# Reading the interface of a minibinder against holo-[acyl-carrier-protein] synthase

The starting design is a 63-residue minibinder that lays several strands and a helix against holo-[acyl-carrier-protein] synthase from Actinomycetota.

Target sequence: MIGIGIDLVDVDRFRNSLLRTPKLKERLFCPEEQKYAELQSDPTERYAARFAAKEAVLKALGLGLGSISFHDIEVVHGVSGEPSLRLHHKAIEIASEAGVEKWLLTLTHTQRTAAAVAVAL

Starting binder sequence: NPPDWSTEEVIGGVIVRGDEWPREARWRITLRTPDRETAFTMDDPAPFRRLLAAAKALLEAAQ

Here is the predicted structure of the unmutated complex.
Amino acid sequence: MIGIGIDLVDVDRFRNSLLRTPKLKERLFCPEEQKYAELQSDPTERYAARFAAKEAVLKALGLGLGSISFHDIEVVHGVSGEPSLRLHHKAIEIASEAGVEKWLLTLTHTQRTAAAVAVAL
Amino acid sequence: NPPDWSTEEVIGGVIVRGDEWPREARWRITLRTPDRETAFTMDDPAPFRRLLAAAKALLEAAQ
């Protein structure tokens, strides 16, 4: 195991951040992540969970904000809805140099809070 | 100040600790590996319980 990270996002605060900064959505999320979140009438819980996942990935690697573009850490879902990670560009190299061969991801949320746990194997 | 309640488990070489200060509306999760420690504090017991359980389950799955 290379590392483990956990992160927690307040849903209402995240909603306010997206409203205040309209371009934030495009900076943080891949098109497919946005498409998945926007299937909900209130997409904020899904966005907050994806943000928490990206933060958890950084923490699992022992890295600070800005070390990896969040657009390069994509949360994907399978046919059963199980979340997984797809890394892009420099994120692939950084994870490989850290010795990561596989990621485990879980997401959980309430109406107030979204959270993620990431394990780098 | 010591917490009112603490739990600690070792799963796959990771220390998973939960601390509770209910009267202060404070809960903390700590994950410690040989190389790193991360901790974060929250003011709500519901996400605390869910995250602590989720971290343990994911570490079990990683074995």

All structures and outcomes here are computed predictions and may not reflect real binding.

From the binder's strands, V14, L31, F40 and M42 cover a hydrophobic track formed by target M1, I4, I6 and L8. From its helix, L51 and L59 reach the same track, while L58 rests on neighboring target strands. Binder R36 and R50 hydrogen-bond to the target's backbone, and binder D44 forms a salt bridge with target R112.

Each trial mutates the best binder so far, the incumbent, and is compared with it.

## 1. I29Y

Binder I29, on the third strand, only grazes target I6. Carrying I29Y, the binder is predicted to bind less well than the incumbent. The variant has no reliable pose, so crowding by the larger ring is only a guess.

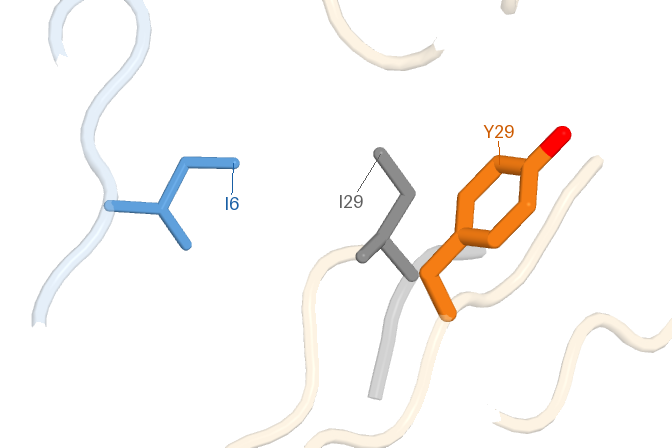
I29Y overlaid on the incumbent's pose near target I6, with the old side chain gray, the new one orange and target residues blue. These views use one predicted model apiece and draw its polar contacts as dashes; the text follows the consensus of the predictions, so the two can differ.

## 2. L31V and A54L

Strand residue L31 lies against target I4 and I6, while helix residue A54 brushes target T106 and V117. Together, L31V and A54L make predicted binding little different.

Valine keeps only target I4, the new leucine reaches target T108, and binder L58 loses target T106. Gains and losses may cancel, and neither mutation is kept.

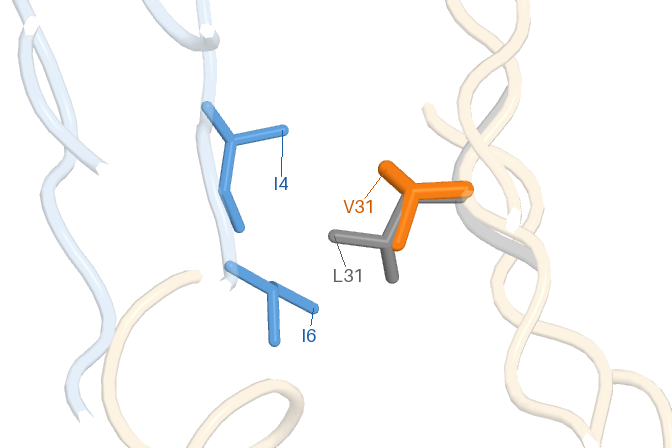
L31V beside target I4 and I6.

## 3. T38W

T38, on the binder's fourth strand, lightly touches target I4. T38W yields a binder expected to grip about as firmly as the incumbent.

Tryptophan covers target M1, G3 and I4 and hydrogen-bonds to the I4 backbone. However, binder R36 loses its bond to target A60, and binder F40 trades target L8 for G5. These shifts may offset the added contact, and the incumbent stays.

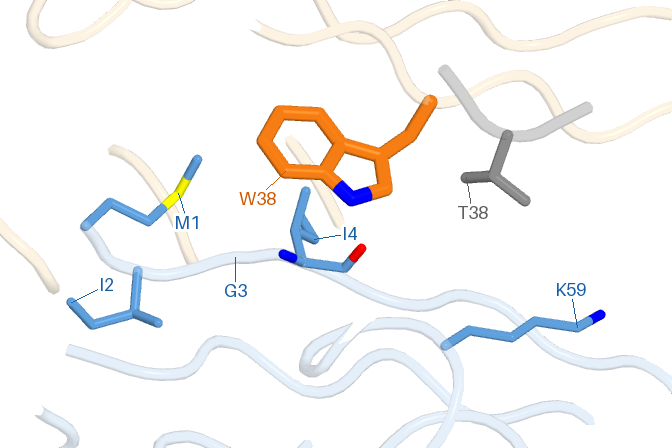
T38W with target M1, I2, G3, I4 and K59.

## 4. L59W

Helix residue L59 sits against target M1 and I4. For L59W, the prediction is weakened binding. The variant cannot be placed with confidence; the bulky indole may not fit where leucine does.

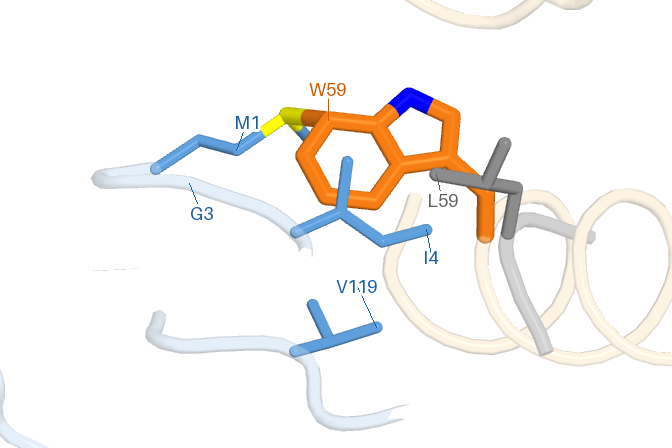
L59W near target M1, G3, I4 and V119.

## 5. L51K

On the helix, L51 nestles among target I6, L8 and A115. The computed call for L51K is a large loss. No dependable pose emerges, but a likely cause is the cost of burying a charged amine among nonpolar side chains.

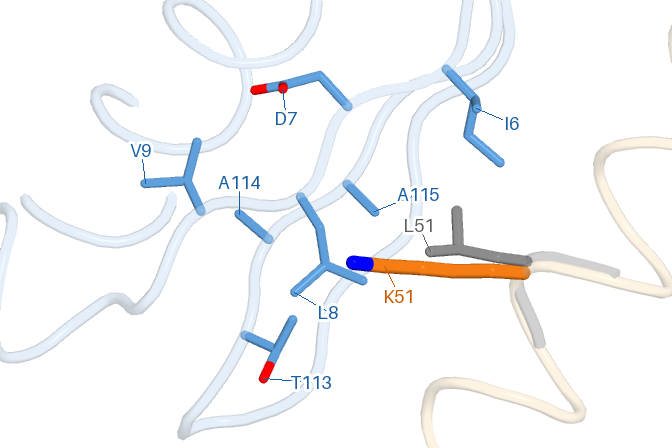
L51K overlaid on the incumbent's pose, with target residues including I6, L8 and A115.

## 6. A55W

The small helix residue A55 just reaches target V117. Incorporating A55W is predicted to reduce affinity sharply. The resulting pose is uncertain. Alanine may let the helix lie close, so light contact need not mean spare room.

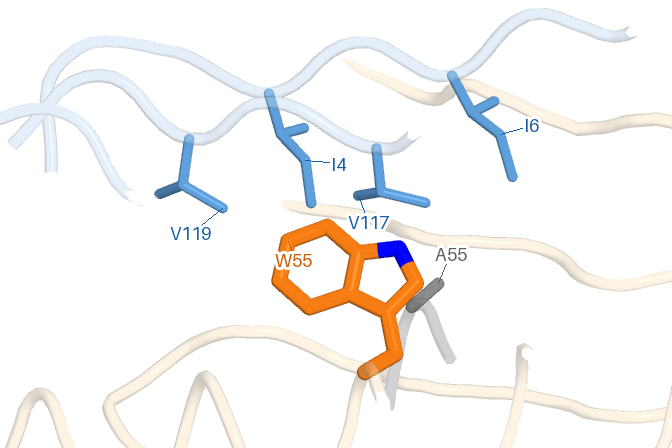
A55W among target I4, I6, V117 and V119.

## 7. L58Y

Binder L58 spans two target strands, touching L104, L105, T106, V117 and V119. Carrying L58Y, the binder is severely impaired in modelled binding. No trustworthy pose results; tyrosine's rigid ring and polar hydroxyl plausibly fit this largely aliphatic patch poorly.

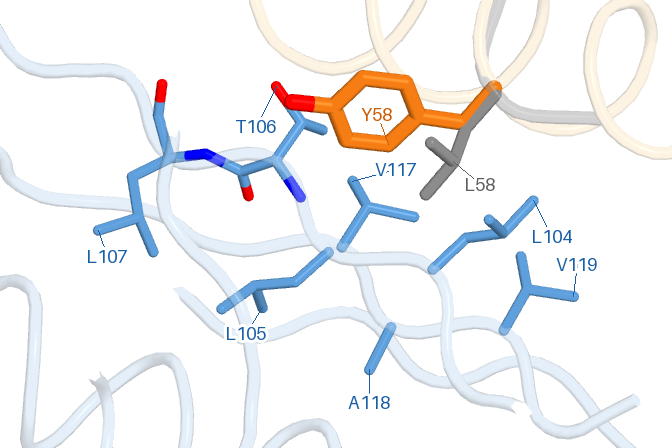
L58Y overlaid on the incumbent's pose, with target L104 to L107 and V117 to V119.

## 8. R36W

R36, on the fourth strand, hydrogen-bonds to the backbone of target I2 and A60 and leans on target G62. R36W makes predicted binding weaker. Its placement is unresolved, though tryptophan probably cannot reproduce arginine's flexible reach and multiple hydrogen-bond donors. The starting design remains the incumbent.

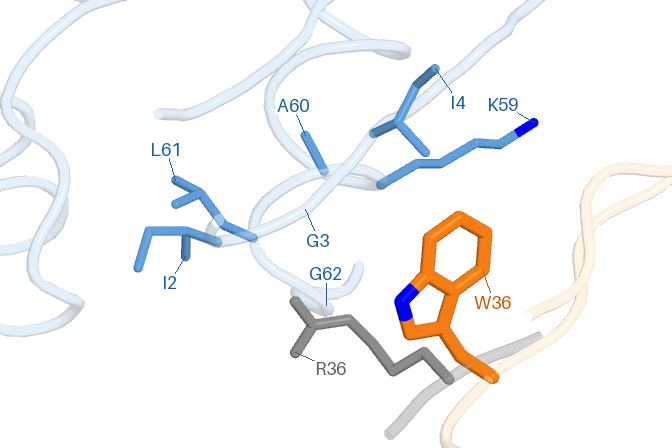
R36W with target I2 to I4 and K59 to G62.

## 9. P47F and A61E

Early in the helix, P47 contacts target T113; near its far end, A61 skims target L104. P47F with A61E yields a binder predicted to grip far more firmly, and both mutations enter the incumbent.

Phenylalanine spreads across target T108, H109, T110, T113 and A115, while glutamate settles against target L104. Binder V14 gains target I4, although binder R36 loses its bond to target A60 and binder M42 leaves target L8. Fuller coverage around the target loop is an appealing explanation, but this trial cannot apportion credit between the mutations.

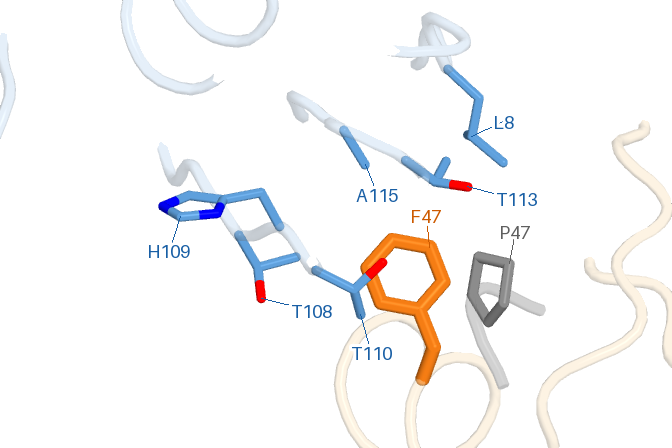
P47F with target L8, T108, H109, T110, T113 and A115.

## 10. L58V

Binder L58 still contacts target L104, L105, T106, V117 and V119. For L58V, the predicted result is weaker binding than the incumbent's. Valine loses target L105 and retains the rest. Its shorter reach and lower helix propensity may both contribute.

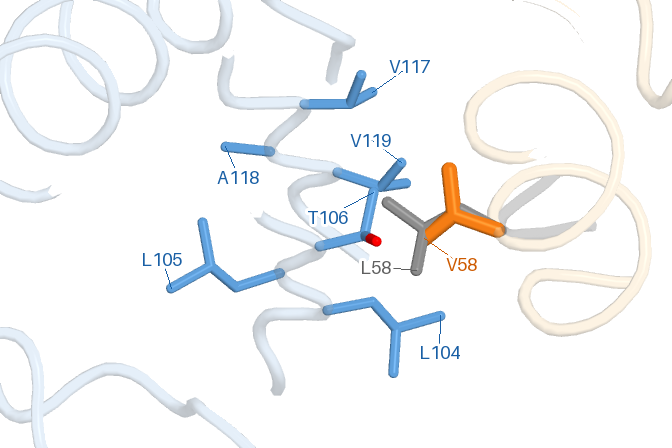
L58V against target L104 to T106 and V117 to V119.

## 11. R36E and R50Q

In this incumbent, R36 only brushes target K59 and G62, while helix residue R50 hydrogen-bonds to target T108 and the backbone of target H109. The computed call for R36E with R50Q is a large loss.

Both replacements preserve those contacts, so the contacts do not explain the result. The shift toward negative charge might matter, but neither mutation can be blamed alone.

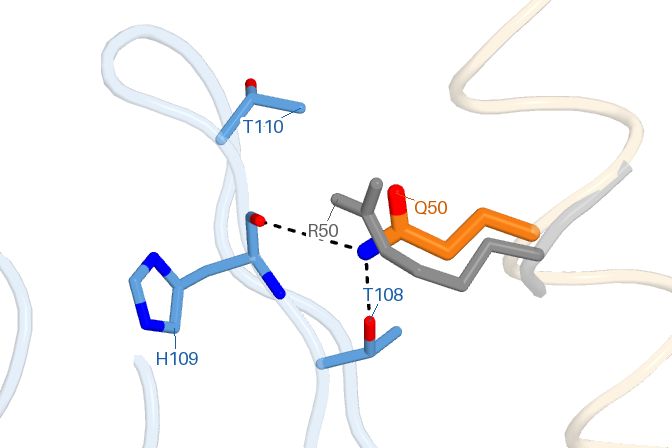
R50Q beside target T108, H109 and T110.

## 12. L58M and A62G

Binder L58 occupies its patch between target L104 and V119, and A62, at the helix end, rests on target L121. Incorporating L58M and A62G is expected to reduce affinity greatly.

Methionine loses target V119, and glycine leaves target L121, only grazing target K102 and L104. Binder L51, L59 and E61 lose target L8, I4 and L104, respectively. This suggests a loosened helix, though either mutation could be responsible.

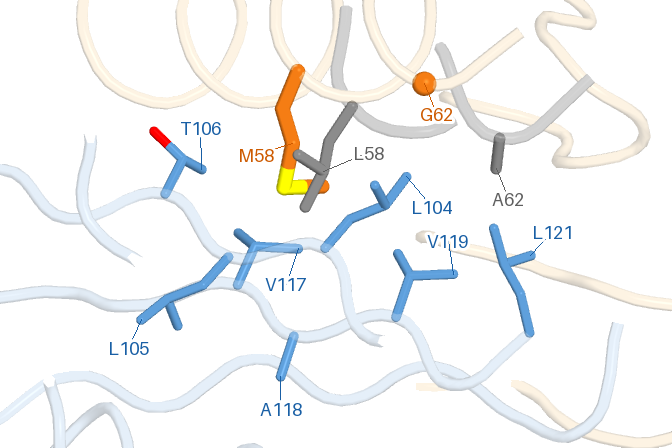
L58M and A62G with target residues including L104, T106, V117, V119 and L121.

## 13. F40V

F40, on the fourth strand, lies over target I6, D7 and L8. Carrying F40V, the binder improves in predicted binding and becomes the incumbent.

Valine keeps the same partners. Binder I29 now presses on target I6, and binder R36 regains target G62 and its backbone bond to target A60. Meanwhile, binder V14 loses target I4 and binder L51 loses target L8. A compact, strand-favoring side chain may let the sheet seat better.

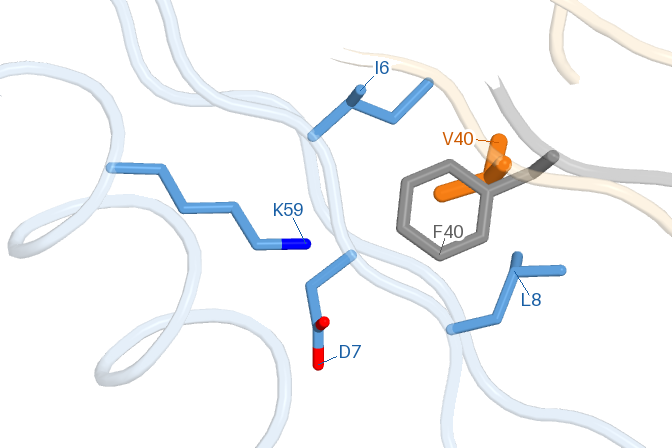
F40V with target I6, D7, L8 and K59.

## 14. D43I

In the incumbent, loop residue D43 forms a salt bridge with target R112. D43I makes essentially no difference to predicted binding and is not kept. Isoleucine finds no lasting target contact, suggesting that the bridge adds little, perhaps because water competes for the charges.

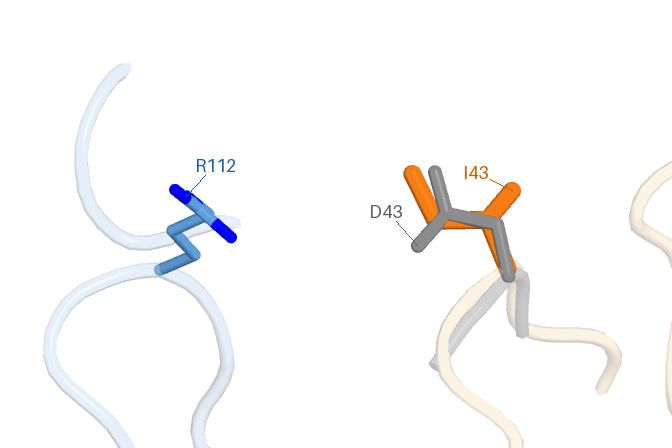
D43I near target R112.

## 15. F47L

Binder F47 covers target T108, H109, T110, T113 and A115. F47L yields a binder modelled to hold about as firmly as the incumbent. Leucine retains only target T110 and T113, so the ring's wider coverage appears dispensable. F47 stays.

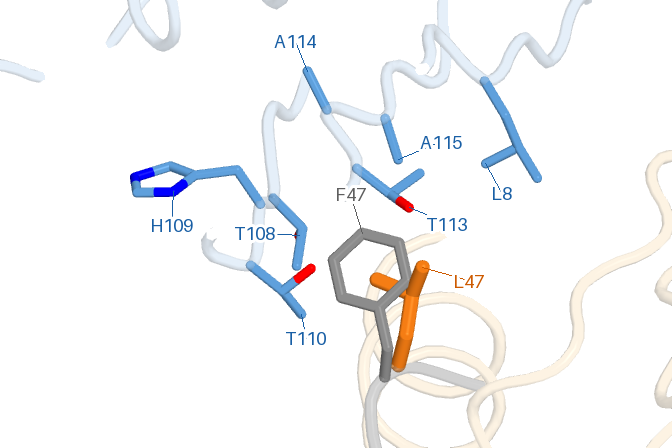
F47L with target L8, T108 to T110 and T113 to A115.

## 16. I29Y and D43Y

Binder I29 now sits against target I6, and binder D43 pairs with target R112. The predicted call for I29Y with D43Y is a large loss.

Neither tyrosine keeps a stable target contact. I29Y is the likelier cause, since it also fares poorly alone in trial 1 and position 43 tolerates isoleucine, but D43Y is not tested separately.

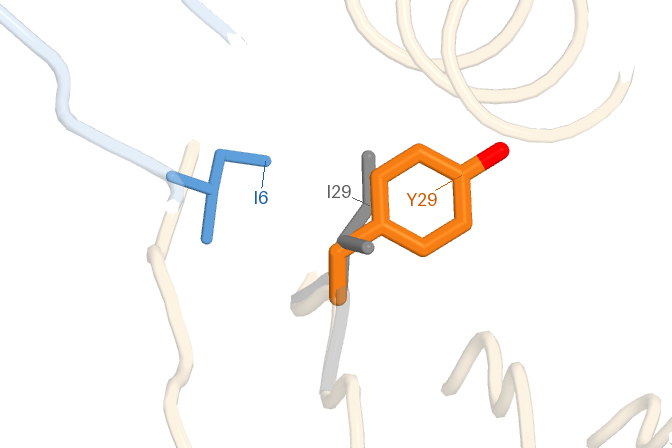
I29Y beside target I6.

## What this target wants from a binder

The best design comes from trial 13 and carries F40V, P47F and A61E. It is predicted to bind far better than the start, with a confidently modelled interface.

Final binder sequence: NPPDWSTEEVIGGVIVRGDEWPREARWRITLRTPDRETAVTMDDPAFFRRLLAAAKALLEEAQ

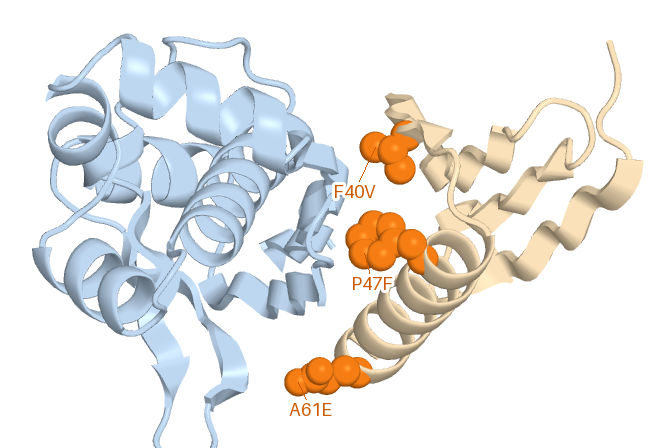
The final complex, with the target pale blue, the binder pale orange and the side chains of F40V, P47F and A61E as orange spheres.

The predictions favor closely fitted aliphatic side chains over the target's hydrophobic strands. Binder I29, L31 and V40 cover the track around target I6, with valine preferred to phenylalanine at position 40. Along the binder's helix, L51, a small A55, L58 and L59 complete the core.

They also favor F47 and E61 as a pair, with leucine serving about as well at position 47. Binder R36 and R50, which hydrogen-bond to the target's backbone, are worth retaining along with A62, although the evidence for R50 and A62 comes only from paired mutations. The salt bridge to target R112 appears optional.

The predictions argue against a buried charge at binder position 51, a shorter side chain at 58, and large aromatics at 29, 36, 55, 58 or 59.